The target is a DUF3990 domain-containing protein from Lactococcus.

Target sequence: MDKELLGYHGTDQRSFDFIKRRGFRKQVSDNSFPNDLGLGAYFYTDRIKNEAKENAKKYVLRYKKSYVGKIVLEVPILVDEDKVLNFNENDTAETLEEFIRENRDSINKELEKYDSESSAFRRGNFDGIAIDLFIDYFGIAVDMIIKDTFTSFDDYQRSNFNNGREVCIKDTEVIDKKRICIVEHIY

Starting nanobody binder, numbered sequentially along the chain: QVQLVESGGGLVQAGGSLRLSCAASGFTISKYAMYWYRQAPGKEREWVAAISRRGIFTRYADSVKGRFTISRDNAKNTVYLQMNSLKPEDTAVYYCNVNRGRFPRPRPDYWGQGTQVTVSA

Modelled complex:
């Protein structure tokens, strides 16, 4: 059963011009460095009304300071609910934890592929690699991962509580690129 | 339409080797784990081997470890089972299988028609 949701993505005008022609890419560098939900295209979606748009804005302001012509995109995503991996569900999160415990050597070996002094290494971390290996191990079709997360939007914010909902799109064909629009220009 | 077609079975003497193939059509195997099962006369179907989507993980039943090797070629949409050091107890119909359901939900299985492997003493 298909379900539509709206993703929010902070970027710049140059990147949006590329996205209009070619769509979203799973990776933005040659090093293929996975973030905390693995390889894919990342968006915020609402837990609370308007939260995702504001988080996308805060993210680009904090983490993409050099971008010129900063914008927030609204991105329609049409997914098959049976291809959604939702780590906010306890059974799903517990299964990942068990997988990690049972397969730590394989995960560490894959981590060594990325554990270099490459300038592209940022949020690529143990969790993202573990999630992508988890998907490989179980051999399930996953188009989208959902997880509530904490992102530091300023220098003073430290919290154990999540402040946003992230989605990682594993198959960019689920993005309706014809309906992507700018919902905020950041001056 | 999903279809799995096994081939490569036959009669072989104990100690011999066979390579089974499973050609898939109607779907792309690169998104799924793939499995081999076998069923001997008068016995229940039993799991033999599994391979993850990208082949990073392979698993084997204890009775075949060290003798059988599962592999996949996603570009050819095909899964293989290399069977070495065959024993008479390996005699069975061998089936290729894919589970297309989504974890953790119930999901349809697809099975091939099977290929006969007979190992003579």
């Amino acid at each position: 059963m298909d379900k539509e949701l709206l993703g929010y993505h902070g970027t710049d005008q140059r990147s949006f011009d590329f996205i209009k022609r070619r769509g979203f890419r799973k990776q933005v560098s040659d090093n293929s460095f996975p973030n905390d939900l693995g390889l894919g295209a990342y968006f915020y979606t609402d837990r609370i009304k308007n939260e995702a748009k504001e988080n996308a804005k805060k993210y680009v302001l904090r983490y993409k300071k050099s971008y010129v012509g900063k914008i927030v995109l609204e991105v329609p995503i049409l997914v098959d609910e049976d291809k959604v991996l939702n780590f906010n569900e306890n059974d799903t999160a517990e299964t990942l934890e068990e997988f990690i415990r049972e397969n730590r050597d394989s995960i560490n070996k894959e981590l060594e592929k990325y554990d270099s002094e490459s300038s592209a290494f940022r949020r690529g971390n143990f969790d993202g690699i573990a999630i992508d290996l988890f998907i490989d191990y179980f051999g399930i079709a996953v188009d989208m991962i959902i997880k509530d997360t904490f992102t530091s939007f300023d220098d003073y914010q430290r919290s154990n509580f999540n402040n946003g909902r992230e989605v990682c799109i594993k198959d960019t064909e689920v993005i309706d690129k014809k309906r992507i629009c700018i919902v905020e220009h950041i001056y | 339409q999903v279809q799995l077609v096994e081939s490569g079975g036959g009669l072989v003497q104990a100690g011999g080797s066979l390579r089974l193939s499973c050609a898939a059509s109607g779907f792309t195997i690169s998104k799924y784990a793939m499995y081999w099962y076998r069923q001997a006369p008068g016995k229940e179907r039993e799991w033999v081997a599994a391979i993850s989507r990208r082949g990073i993980f392979t698993r084997y039943a204890d009775s075949v470890k060290g003798r059988f090797t599962i592999s996949r070629d996603n570009a050819k949409n095909t899964v293989y089972l290399q069977m070495n050091s065959l024993k008479p107890e390996d005699t069975a119909v061998y089936y290729c299988n894919v589970n297309r359901g989504r974890f953790p939900r119930p999901r349809p299985d697809y099975w091939g028609q099977g290929t006969q492997v007979t190992v003579s003493a």

Every structure here, and every gain, loss or tie, is computed rather than measured.

## Design 1: R102K and P104L

In the binder's CDR3, R102 rests against target D82, while P104 has no lasting contact. Were the binder to carry R102K and P104L, how would it fare against the starting design?

Prediction: Likely far better, so this becomes the incumbent, the design to beat. K102 keeps the D82 contact and hydrogen-bonds to the backbone of target E81. L104 reaches target D91, which also forms a salt bridge with binder R105. The loop seems better anchored on this acidic patch, though neither swap can yet be credited alone.

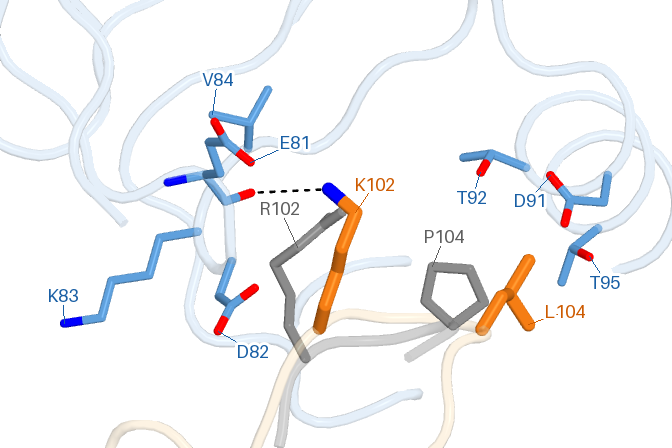
R102K and P104L near target E81, D82 and D91, with old side chains gray, new ones orange and target residues blue. Here and below, any dashes link polar atoms that lie close in one sampled model; only those that persist from model to model count as bonds in the text.

## Design 2: R53D and L104I

Binder R53, in CDR2, lies against target I135, D136 and G139 and hydrogen-bonds with D136 and the I140 backbone. Binder L104 touches target D91. Do R53D and L104I make this a weaker binder?

Prediction: Yes, much weaker, and the incumbent stays. No reliable binding arrangement emerges. An aspartate beside target D136 could be repelled, and isoleucine's branching could disturb CDR3, but the two effects cannot be separated.

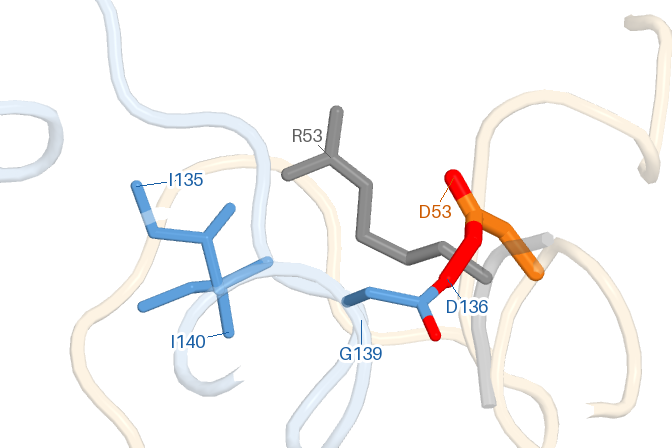
R53D beside target I135, D136, G139 and I140.

## Design 3: R53N

Binder R53 spans target I135 to I140, using both backbone and side chain. Suppose R53N were present. Would the binder become poorer?

Prediction: Yes, poorer, so R53 remains. N53 preserves the hydrogen bonds with target D136 and I140 and adds one to the I135 backbone, while binder K31 gains a backbone bond with target A141. However, binder S52 loses target Y137, and the bridge from binder R105 to target D91 disappears. Asparagine probably cannot replace arginine's reach and positive charge.

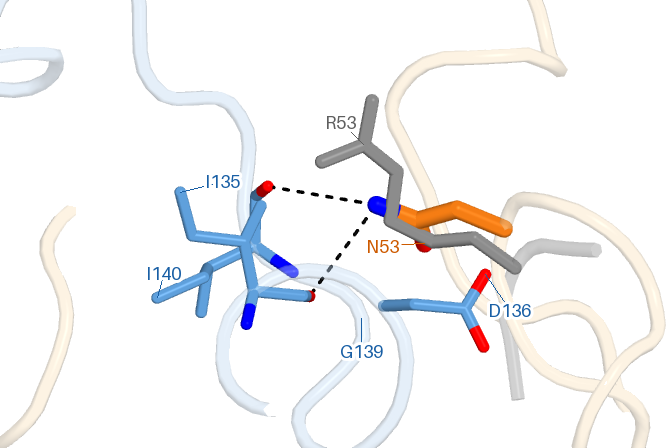
R53N with target I135, D136, G139 and I140.

## Design 4: R59G and F103S

Binder R59, in CDR2, leans on target Y137. Binder F103, in CDR3, nestles among target L85, T95, F134, F138 and I140. If R59G and F103S were adopted, would they be worth keeping?

Prediction: No, binding declines sharply, and both are dropped. The complex cannot be placed with confidence. Each swap removes a large contacting side chain, and losing the ring from a hydrophobic pocket looks costly, but either could be responsible.

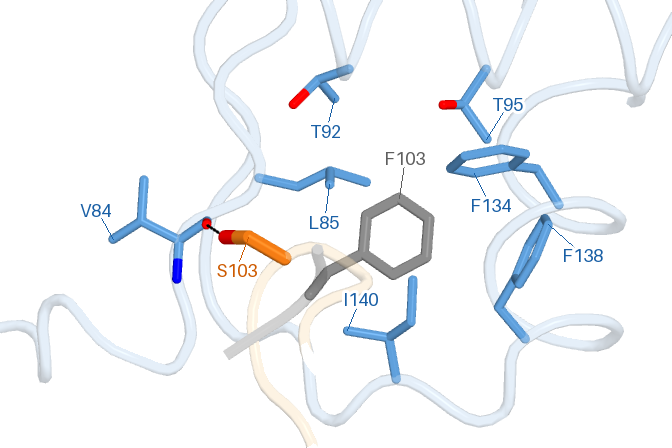
F103S among target L85, T95, F134, F138 and I140.

## Design 5: F103Y

The ring of binder F103 occupies the mostly nonpolar pocket around target F134, F138 and I140. If we make F103Y, do we lose affinity?

Prediction: Yes, affinity falls steeply, so F103 stays. The variant has no dependable docking position. Tyrosine adds only a hydroxyl, which suggests that the pocket lacks either room or a hydrogen-bonding partner for it.

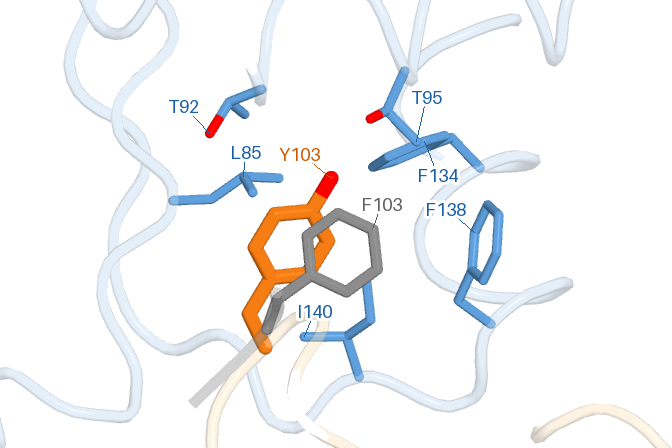
F103Y amid target L85, T95, F134, F138 and I140.

## Design 6: R53H

Binder R53 hydrogen-bonds with target D136 and the I140 backbone. Were the binder to carry R53H, how would it compare with the incumbent?

Prediction: Likely far worse, and the swap is discarded. How this variant would sit on the target is uncertain. Histidine's shorter, stiffer and mostly neutral side chain is probably a poor substitute for arginine in these acidic surroundings.

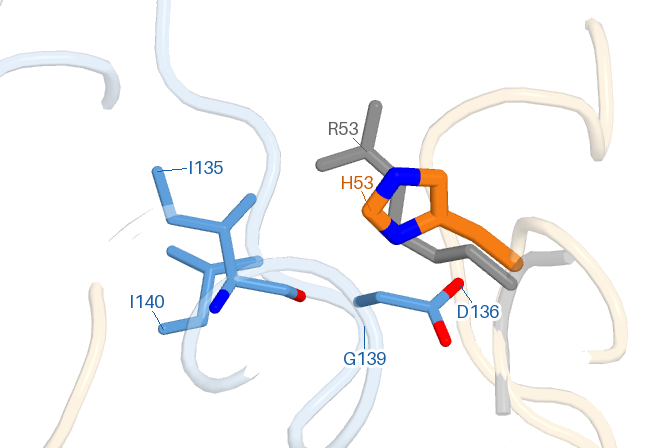
R53H near target I135, D136, G139 and I140.

## Design 7: K102R

Binder K102 touches target D82 and hydrogen-bonds to the E81 backbone. Does K102R, which restores the starting residue, weaken binding?

Prediction: Yes, binding is weaker, so K102 is retained. R102 still touches D82, but the E81 bond is gone, as is the bridge from binder R105 to target D91. Since L104 is unchanged, lysine itself contributes. Both residues are positive, so lysine's compact tip probably fits the target backbone better.

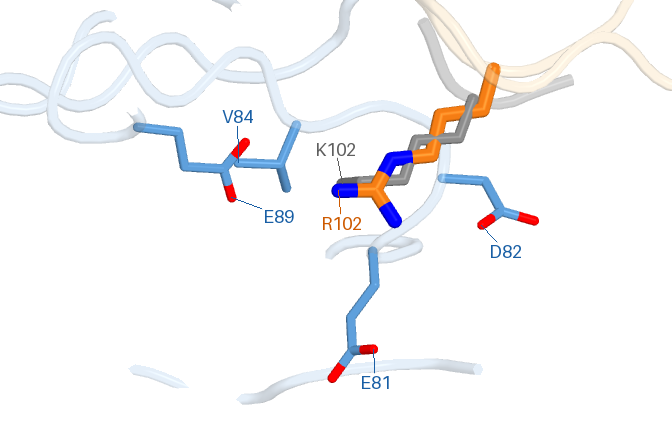
K102R alongside target E81, D82, V84 and E89.

## Design 8: F103P

Binder F103 contacts target L85, T95, F134, F138 and I140. Suppose F103P were present. Would the binder become poorer?

Prediction: Yes, poorer, and the incumbent stands. P103 reaches only F138 and I140. Binder R53 also loses target I135, and binder R105 its bridge to target D91. Proline is nonpolar but probably too small to fill the pocket, and it may reshape the loop.

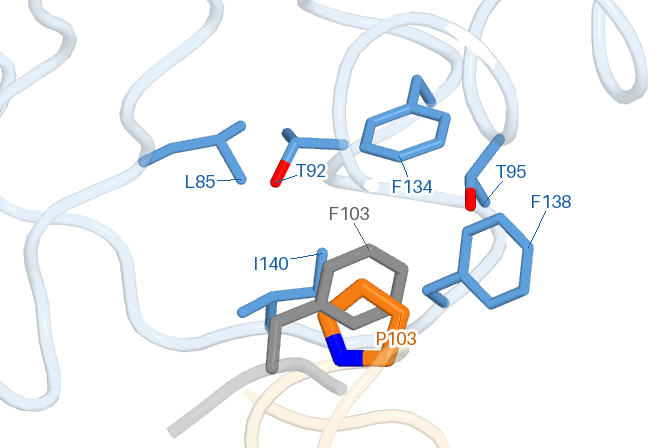
F103P with target L85, T95, F134, F138 and I140.

## Design 9: L104M

Binder L104 sits against target D91. If L104M were adopted, would it be worth keeping?

Prediction: No, binding declines greatly, so leucine stays. M104 merely grazes target T95. The hydrogen bond from binder K102 to target E81 and the bridge from binder R105 to target D91 both vanish. Leucine's particular shape may hold its neighbours in place in a way that flexible methionine does not.

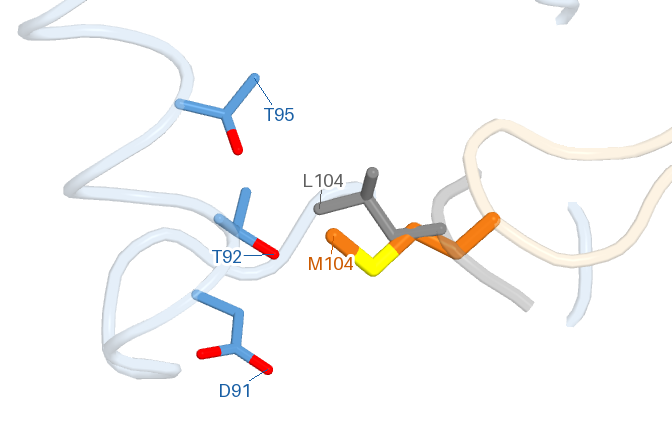
L104M near target D91, T92 and T95.

## Design 10: K31R

Binder K31, in CDR1, formed a salt bridge with target D171 at the start, but in the incumbent it only brushes target G139, I140, A141 and D143. If we make K31R, do we lose affinity?

Prediction: No, we gain it, and this becomes the incumbent. R31 rests on target A141, hydrogen-bonds to the V142 backbone and forms a salt bridge with D143. Binder K102 also gains a bond to the backbone of target V84. Arginine's longer reach and broad tip apparently outweigh the nearby positive charge of target K83.

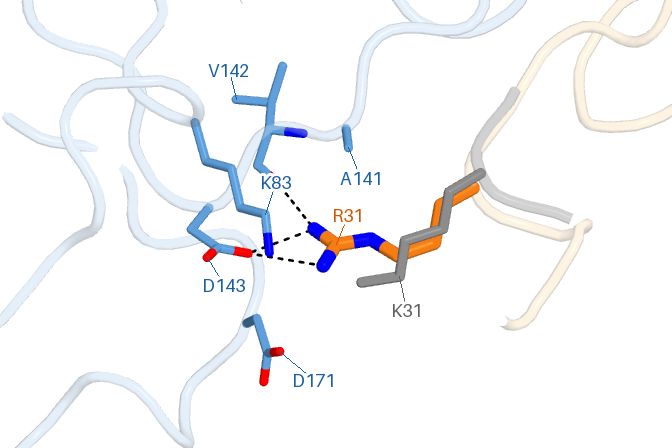
K31R with target K83, A141, V142, D143 and D171.

## Design 11: F103P alongside R31

With R31 in place, binder F103 still fills the pocket lined by target L85, T95, F134, F138 and I140. Were this binder to carry F103P, how would it fare?

Prediction: Likely far worse than the incumbent, which stays. P103 holds only target I140. Binder L104 picks up target T92 and T95, but binder R105 loses its bridge to target D91. The neighbour's new contacts seem unable to compensate for a largely vacated pocket.

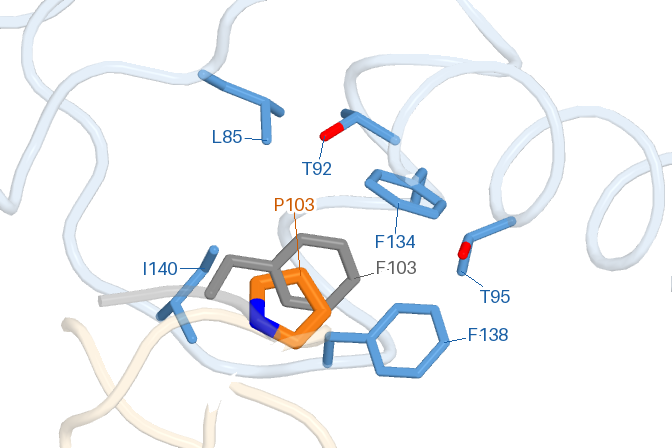
F103P beside target L85, T92, T95, F134, F138 and I140.

## Design 12: Y32F

Binder Y32, in CDR1, lies against target A141. Does Y32F make this a weaker binder?

Prediction: Yes, much weaker, so Y32 is kept. F32 only skims target G139 and A141, and binder K102 loses its bonds to the backbone of target E81 and V84. The missing hydroxyl had no evident hydrogen bond to the target, so it may help position the binder's loops. The contacts do not fully explain so large a drop.

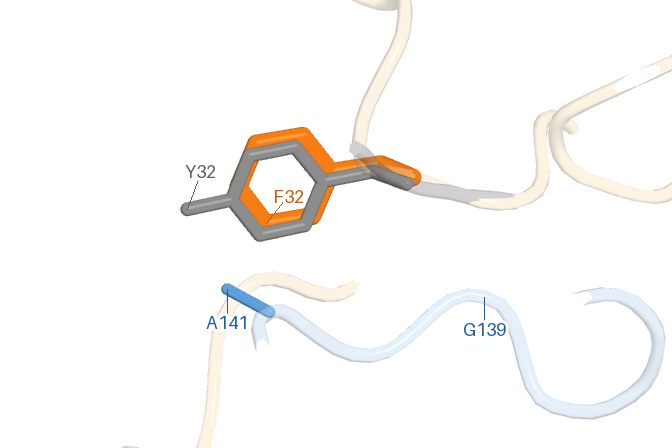
Y32F next to target G139 and A141.

## Design 13: P106G

Binder P106, in CDR3, makes no persistent contact with the target. Suppose P106G were present. Would the binder become poorer?

Prediction: No, better, and this is the new incumbent. G106 makes no lasting contact either, but neighbouring binder R107 now hydrogen-bonds to the backbone of target F138 and G139. Replacing rigid proline with flexible glycine probably lets the loop turn R107 toward the target.

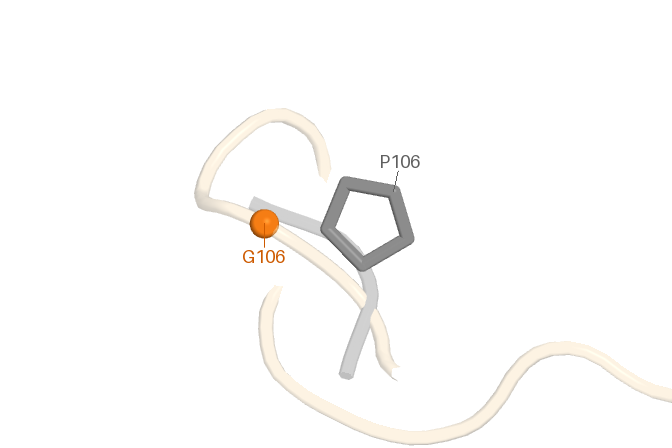
P106G, with no target residue close enough to be drawn.

## Design 14: P108N

Binder P108, further along CDR3, also has no stable hold on the target. If P108N were adopted, would it be worth keeping?

Prediction: Not especially; binding barely changes, and P108 stays. N108 finds no partner. Binder K102 loses its bond to target V84 and binder F103 loses target L85, while binder R31 moves away from target K83. Small losses may be offset by reduced repulsion.

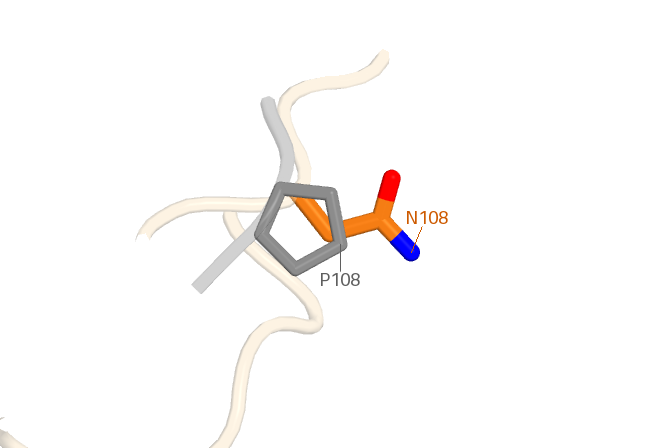
P108N, too far from the target for any of its residues to be drawn.

## Design 15: N99L

Binder N99, near the start of CDR3, does not consistently touch the target. If we make N99L, do we lose affinity?

Prediction: No, affinity is about the same, and the incumbent is unchanged. L99 likewise stays out of contact, and binder R31 is no longer close to target K83. A hydrophobic side chain presumably adds little where it has no target surface to cover.

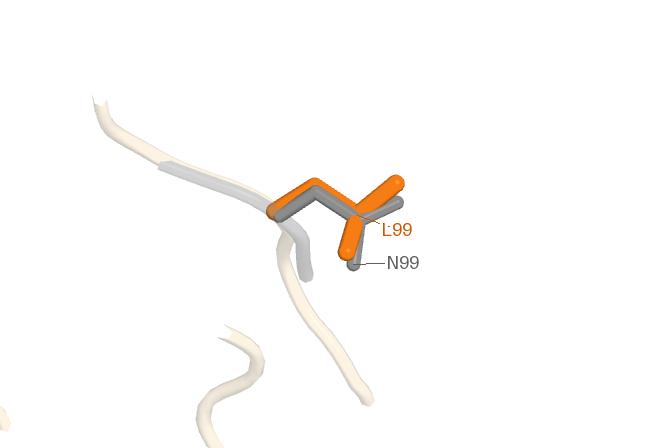
N99L, with no target residue near enough to show.

## Design 16: S52V

Binder S52, in CDR2, hydrogen-bonds to target D136 and fits against both D136 and Y137. Were the binder to carry S52V, how would it compare with the incumbent?

Prediction: Likely far worse, so serine stays. No trustworthy bound arrangement is found. Valine lacks a hydroxyl for D136, and its branched side chain probably crowds a tight, polar spot.

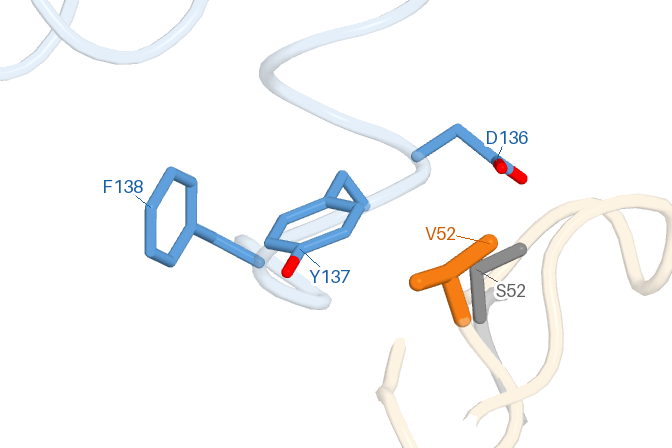
S52V, laid onto the earlier design's pose, beside target D136, Y137 and F138.

## Design 17: R53P

Binder R53 covers target I135, D136 and G139 and hydrogen-bonds with D136 and I140. Does R53P weaken binding?

Prediction: Yes, greatly, and the swap is rejected. P53 touches D136 and G139 but makes no hydrogen bonds. Binder R54 gains contact with target D136, yet binder S52 and R59 lose target Y137, and binder K102 loses its bond to target V84. Proline lacks both a backbone NH and arginine's long charged side chain, which probably loosens CDR2.

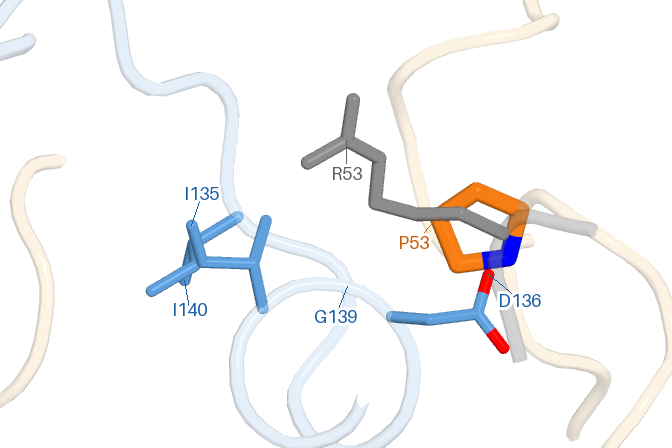
R53P against target I135, D136, G139 and I140.

## The resulting binder

The best overall is design 13, carrying K31R, R102K, P104L and P106G. It is predicted to bind far better than the starting design, with a confidently modelled interface.

Final sequence: QVQLVESGGGLVQAGGSLRLSCAASGFTISRYAMYWYRQAPGKEREWVAAISRRGIFTRYADSVKGRFTISRDNAKNTVYLQMNSLKPEDTAVYYCNVNRGKFLRGRPDYWGQGTQVTVSA

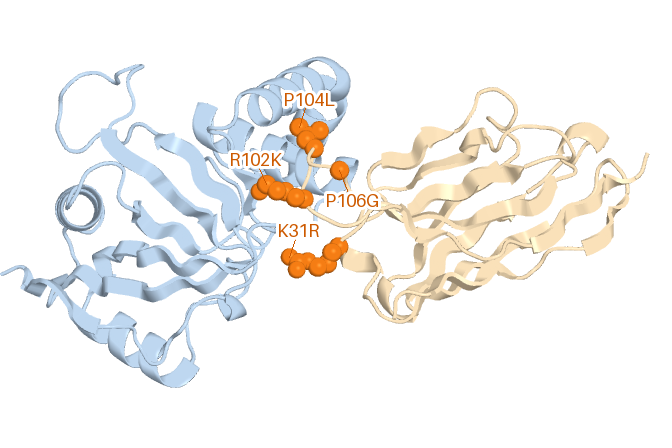
The final complex, with the target pale blue, the binder pale orange and side chains that differ from the start as orange spheres.

## What this target wants

The predictions favor phenylalanine at binder position 103, filling the hydrophobic pocket around target F134, F138 and I140. In CDR2, they favor a small hydroxyl at 52 and arginine at 53, both gripping target D136. Binder R54 adds a salt bridge to D136, while I56, F57 and R59 cover the surface around target L133 and Y137, although none of these was tested alone.

Around this core, the predictions favor positive side chains matched to each site: arginine at binder 31 for target D143, and lysine at 102 for the backbone near target D82. Binder R105 bridges target E89 and D91 in the final model. Tyrosine at 32, leucine at 104 and glycine at 106 appear to help other residues make their contacts, while the swaps at 99 and 108 make little predicted difference.

The predictions argue against shrinking F103 or giving it a hydroxyl, replacing R53, and putting valine at 52. They also warn against assuming that similar residues are interchangeable, since Y32F, K102R and L104M all lower the expected affinity.